An aspartate projects from an alanine-rich helix of the target, an HTH deoR-type domain-containing protein from Streptomyces, and a nanobody is modelled against that surface. None of these binders has been made or assayed, so every structure and outcome is a prediction.

Target sequence: MTAVAALVARQRQQADRQAALLAAIQAGPHGRWKSGRAVRVLRDAGHHPVSPGTASRDLQALVVAGHLIRHGTPGCTWYEPKAVTQ

Starting nanobody: QVQLVESGGGLVQAGGSLRLSCAASESSSRIYMMGWFRQAPGPEREFVATINWESGIPYYRNSVKGRFTISRDNAKNTVYLQMNNMKPEDTAVYYCAAIERRPGTSILLTTYWGQGTQVTVSS

Predicted structure:
Amino acid sequence: MTAVAALVARQRQQADRQAALLAAIQAGPHGRWKSGRAVRVLRDAGHHPVSPGTASRDLQALVVAGHLIRHGTPGCTWYEPKAVTQ
Amino acid sequence: QVQLVESGGGLVQAGGSLRLSCAASESSSRIYMMGWFRQAPGPEREFVATINWESGIPYYRNSVKGRFTISRDNAKNTVYLQMNNMKPEDTAVYYCAAIERRPGTSILLTTYWGQGTQVTVSS
Repeated sequence: MTAVAALVARQRQQADRQAALLAAIQAGPHGRWKSGRAVRVLRDAGHHPVSPGTASRDLQALVVAGHLIRHGTPGCTWYEPKAVTQ
Repeated sequence: QVQLVESGGGLVQAGGSLRLSCAASESSSRIYMMGWFRQAPGPEREFVATINWESGIPYYRNSVKGRFTISRDNAKNTVYLQMNNMKPEDTAVYYCAAIERRPGTSILLTTYWGQGTQVTVSS
């Protein structure tokens, strides 16, 4: 596998993981989303190694993409889905 | 706007099989992933299986690996979940989900949900 092919595969795995996370959050029960909950959900969804750091970066990517709202202060961060209009 | 039409639920004996189908109203250009979540009595709707629409790469909940198989037919805009060796713990309402993308991109939009279909596994 070439270096370019490996990069593309990793980017696809990241995109699939973030899509699965967003769907679970939107499906999900009430409560706060934190990196620990996201790790549990992603591992249960068959995404292989997921660290709390990876889950935190995934949650932030979903904030940047406009899907989540980030709350709290450093060390007390949590997330929720952004309200969907119409 | 993606509409989902589910079929295939019902009552089955433990060890039996069921096949769920979900047809989407939109072409593959608007779909990033499709799959299934389920909700047993209790608060959480849990992941069961998804498939990336373009690549066909499947993802499974660990407890269903080896028993359930997700597949897609892009020509029919349909996803299938073959459920074998079913157990009472599989009893739930199964919801089809479609994760929409902006056509020609990886930009995710919203997730559409089916109405749900009851699957009951009796001992």

Numbering runs sequentially along each chain, not by an antibody scheme. Edits are always to the binder, and each design is built on and compared with the incumbent, the best so far. Initially, binder Tyr32, Asn52 and Tyr59 hydrogen-bond to that aspartate, Asp16, while CDR3 and the framework cover target Ala19, Ala23 and Ala27.

Q: What follows from M33I+Y59W+L108Y, one edit in each CDR?

A: The calculation strongly disfavors it. Met33 and Tyr59 had met target Asp16, and Leu108 had rested on target Ala19. With no reliable pose for the variant, the cause stays unresolved.

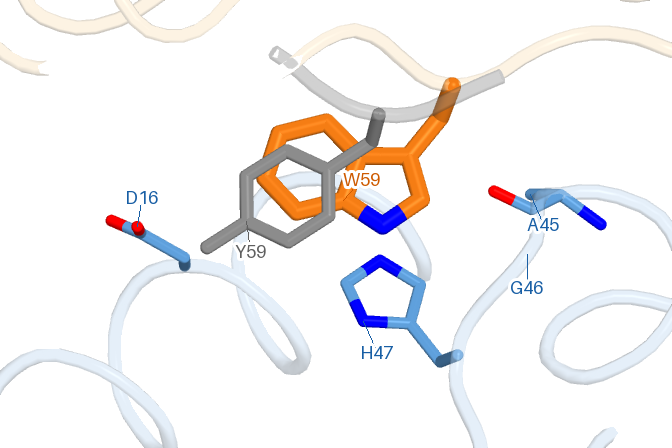
Y59W near target Asp16 and His47, with the old side chain gray, the new one orange and target residues blue. Here and below, any dashes link polar atoms that lie close in one sampled model; the discussion ignores those that don't recur across predictions.

Q: How does Y32N fare in CDR1?

A: It is disfavored. Tyrosine lies on target Ala15 and Ala19 and hydrogen-bonds to Asp16, whereas asparagine only grazes Ala19. It is probably too short to do both jobs.

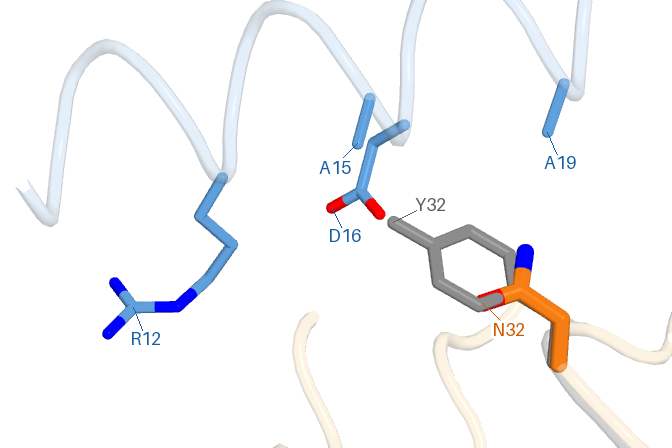
Y32N beside target Ala15, Asp16 and Ala19.

Q: What about I99R in CDR3?

A: This is heavily disfavored, and no dependable pose emerges. Isoleucine sits against target Ala19 and Ala23, whose methyl groups presumably offer nothing to a long, charged side chain.

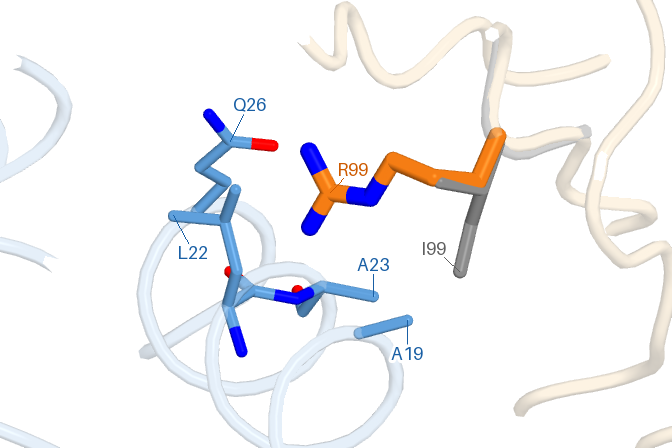
I99R laid onto the earlier pose, near target Ala19 and Ala23.

Q: What does N52S+Y59F+L108I do?

A: The calculation disfavors it by a wide margin. Ser52 still hydrogen-bonds to target Asp16 but stops packing against it, and Phe59 keeps its packing but has no hydroxyl to donate. Ile108 adds contact with target Leu22 and His67. Poorer support for Asp16 may outweigh that, though no edit is isolated.

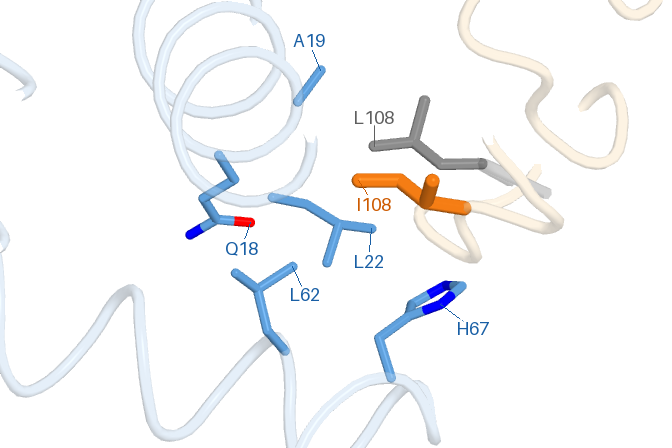
L108I among target Ala19, Leu22 and His67.

Q: And Y32K?

A: Lysine is disfavored. Despite its positive charge, it forms no salt bridge with target Asp16 and merely brushes Ala15. Binder Leu108 also loses its backbone hydrogen bond to target His67. A flexible chain seems a poor substitute for a ring here.

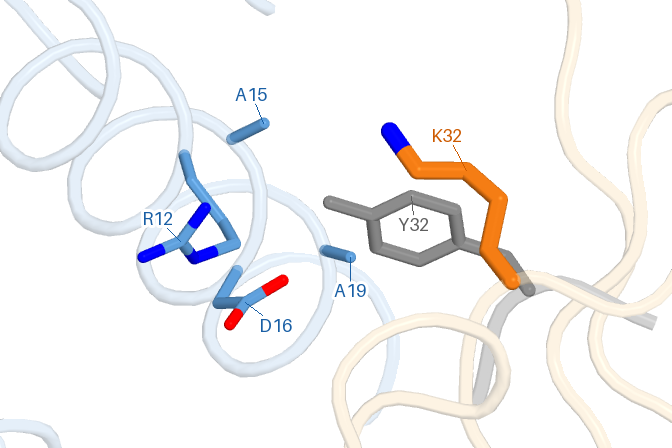
Y32K near target Ala15 and Asp16.

Q: How is I99V judged?

A: It is favored and becomes the incumbent. Valine itself scarcely reaches target Ala19 and Ala23, but binder Met33 gains contact with Ala19, and binder Thr111 gains Ala23 and a backbone hydrogen bond with Gln26. A smaller nonpolar residue may let its neighbors settle onto the helix.

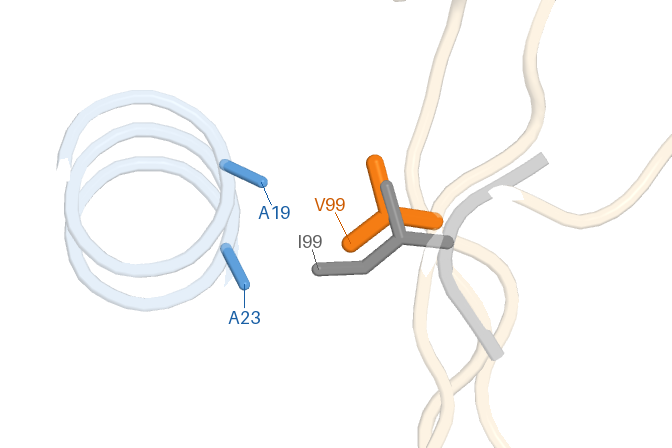
I99V facing target Ala19 and Ala23.

Q: What comes of Y32R+M33D+L108W+L109M?

A: It is strongly disfavored, with no trustworthy pose. The original residues had touched target Ala15, Asp16, Ala19, Leu22 and His67. Asp33 could put like charges together near target Asp16, but that is only one possibility among four edits.

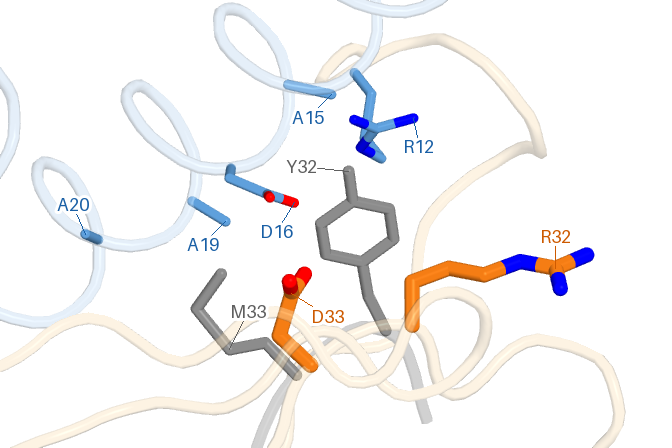
Y32R+M33D near target Asp16 and Ala19.

Q: Where does Y32H+S55Y+T111V stand?

A: The calculation favors it, making it the incumbent. His32 gives up target Ala19 but retains Ala15 and the hydrogen bond to Asp16. In CDR2, Tyr55 packs against target Arg12, which serine hardly reached. In CDR3, Val111 trades hydrogen bonds with target Gln26 for packing on Leu22 and Gln26, keeping Ala23. Broader packing plausibly helps, but the edits share the credit.

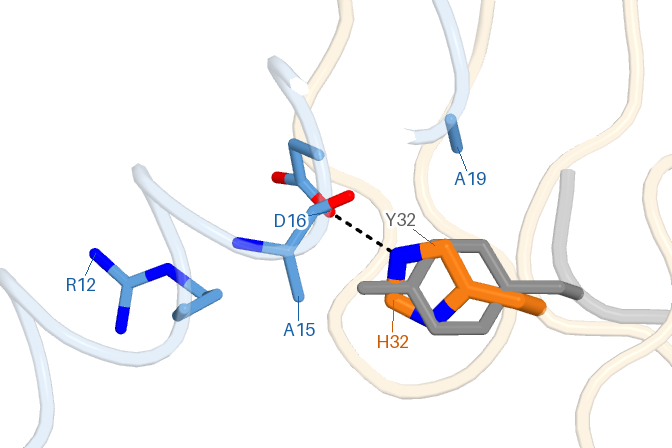
Y32H beside target Ala15 and Asp16.

Q: What happens with H32N+M33E+I57Y+L108P?

A: It is sharply disfavored and cannot be placed with confidence. The replaced residues had spanned the target from Arg12 to Leu22. Asn32 was disfavored alone, Glu33 brings an acid toward target Asp16, and proline cannot donate a backbone hydrogen bond. Any of these might contribute.

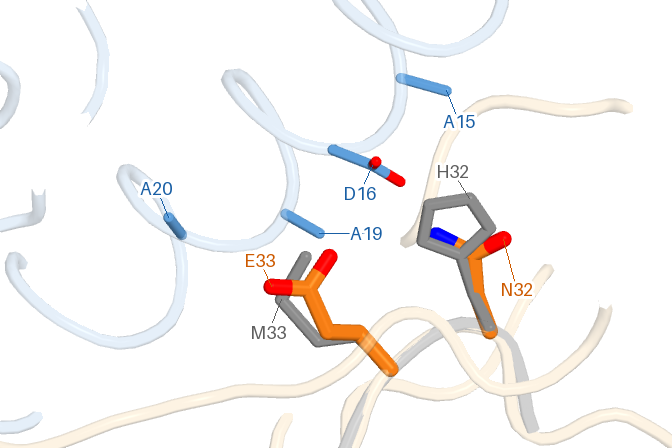
M33E+H32N laid onto the earlier pose, near target Asp16 and Ala19.

Q: How does T105S+S106Y+I107P+L109W in CDR3 compare?

A: This design is favored and takes over as incumbent. Positions 105 to 107 had made no lasting contact. Now Tyr106 lies on target Ala65 and Gly66 and hydrogen-bonds to Lys82, and Pro107 meets Gly66 and His67, while Ser105 stays free.

Trp109 keeps the backbone hydrogen bond to target His67 and spreads across Ala15, Ala19, Leu22 and His67. Binder Leu108 leaves that helix and pairs its backbone with target Ala65. Small target residues probably leave room for these broad rings, though no single edit can be credited.

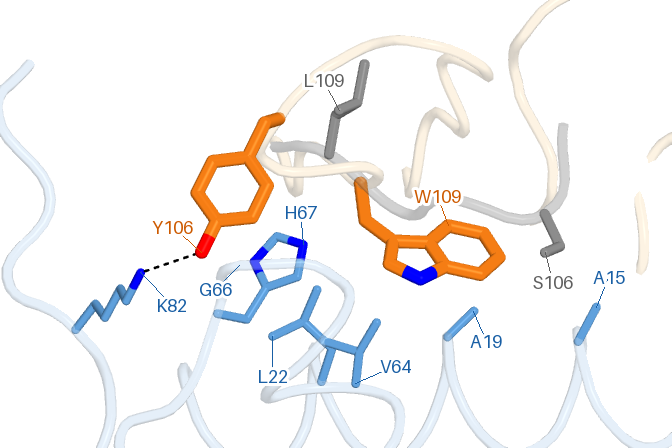
L109W+S106Y with target Ala19, Leu22, Gly66, His67 and Lys82.

Q: What is the effect of H32Y+Y59N+Y106V+P107L?

A: The calculation disfavors it. Tyr32 regains target Ala19, and Leu107 finds Ala61 and Ala65. However, Asn59 swaps hydrogen bonds with target Arg12 and Asp16 for one with the Gly46 backbone, and Val106 makes no lasting contact. Losing those two tyrosines is a likely cost.

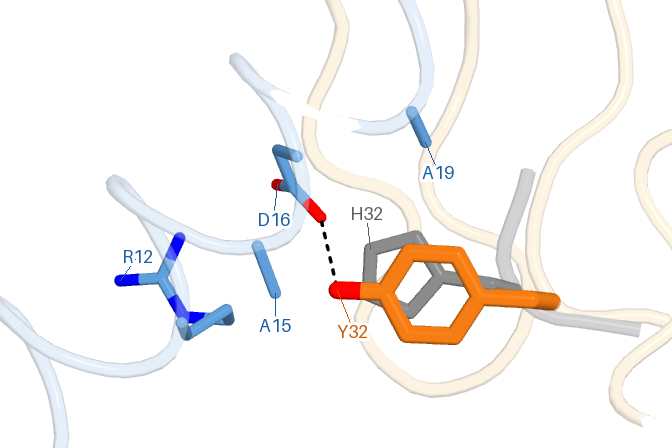
H32Y near target Ala15, Asp16 and Ala19.

Q: What about Y55M+Y59E+Y106M+W109N?

A: It is heavily disfavored, leaving no credible pose to inspect. Four rings that covered target Arg12, Asp16, Ala65 and Leu22 disappear together, and Glu59 puts an acid where a donor met Asp16. Their separate effects are unknown.

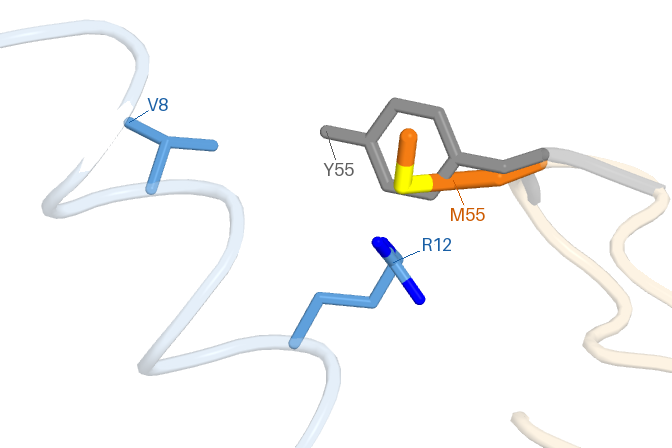
Y55M laid onto the earlier pose, near target Val8 and Arg12.

Q: How does N52S+Y106E+L108Q turn out?

A: It is disfavored. Ser52 loses the hydrogen bond to target Asp16. Glu106 touches target Val64 instead of Ala65, Gly66 and Lys82, forming no salt bridge with the lysine. Gln108 loses the backbone pairing with target Ala65, and binder Pro107 lets go too. Both patches appear to loosen.

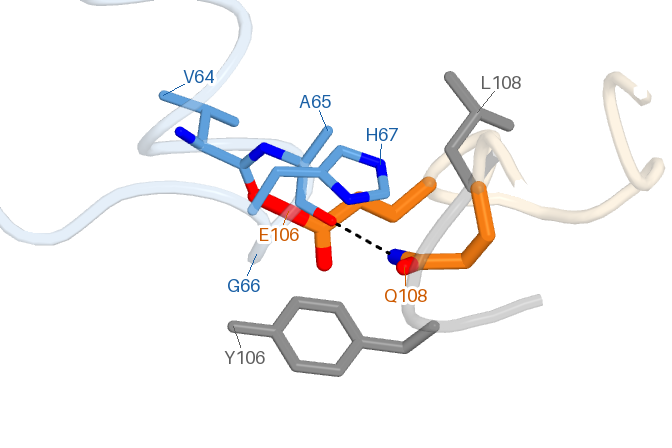
Y106E+L108Q near target Val64, Ala65 and His67, with the old binder laid onto the new pose.

Q: What does I57L do in CDR2?

A: The calculation is about neutral, and the incumbent stays. Both isomers rest against target Arg12, suggesting that their branching matters little.

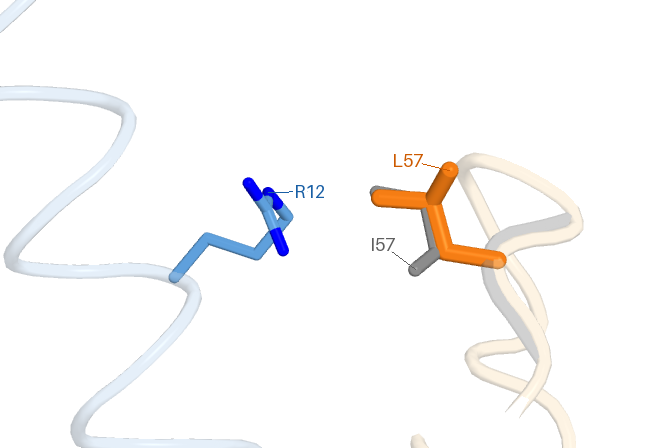
I57L beside target Arg12.

Q: And L108N?

A: Asparagine is strongly disfavored. Position 108 loses its packing and backbone hydrogen bond with target Ala65, the pose shifts, and binder Tyr106 loses target Ala65, Gly66 and Lys82. Leucine apparently helps hold this part of CDR3 in place.

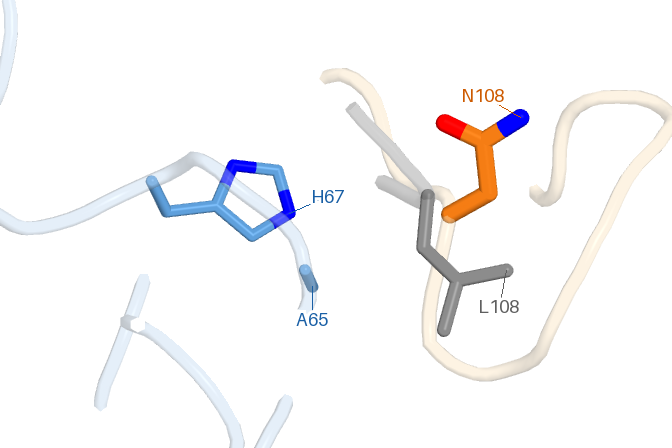
L108N near target Ala65 and His67.

Q: What follows from Y55T+W109L+V111T?

A: It is disfavored by a large margin. Thr55 still touches target Arg12, Leu109 loses Ala15, and Thr111 exchanges packing on Leu22 and Gln26 for a hydrogen bond to Gln26. Binder Ile57 and Tyr106 lose packing as well. The added bond seemingly cannot repay the lost surface.

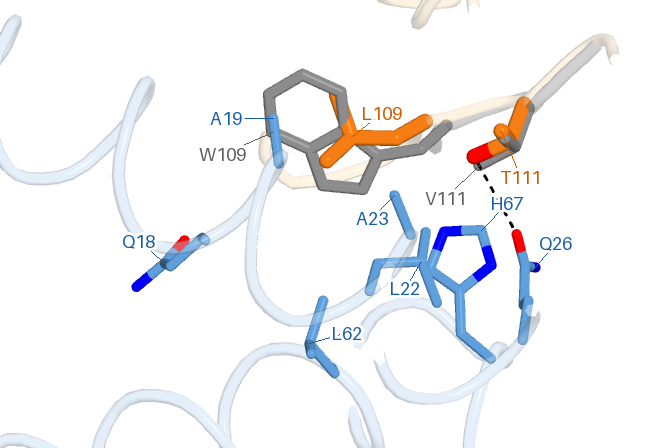
W109L+V111T near target Ala19, Leu22, Gln26 and His67.

The best design overall carries Y32H+S55Y+I99V+T105S+S106Y+I107P+L109W+T111V. The calculation strongly favors it over the start and models its interface with confidence.

Final sequence: QVQLVESGGGLVQAGGSLRLSCAASESSSRIHMMGWFRQAPGPEREFVATINWEYGIPYYRNSVKGRFTISRDNAKNTVYLQMNNMKPEDTAVYYCAAVERRPGSYPLWTVYWGQGTQVTVSS

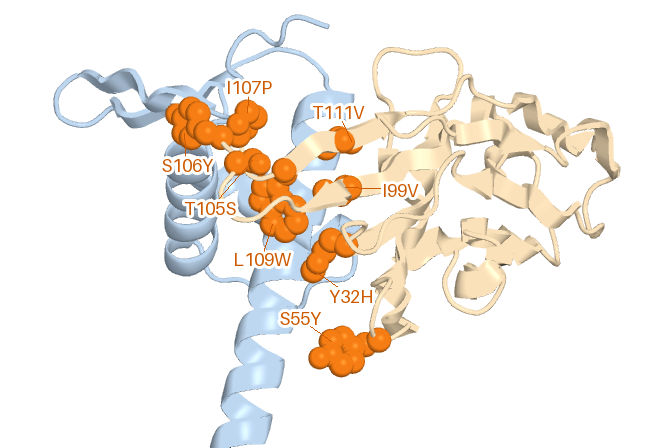
The final complex, with the target pale blue, the binder pale orange and side chains that differ from the start as orange spheres.

The predictions favor surrounding target Asp16 with hydrogen-bond donors, here binder His32, Asn52 and Tyr59, with a ring at position 32. Target Arg12 is covered by binder Tyr55 and either isoleucine or leucine at 57. The target's alanine-rich helix suits nonpolar partners: compact Val99, Met33 and Val111, broad Trp109, and framework Phe37 and Trp113. Around target Ala65 to His67, the favored arrangement is binder Tyr106 and Pro107, with Leu108 and Trp109 supplying backbone hydrogen bonds.

The clearest things to avoid, from single edits, are asparagine or lysine at binder position 32, arginine at 99 and asparagine at 108. Combined edits also argue, less firmly, against acids near target Asp16, removing its donors, or shrinking the binder's aromatic side chains.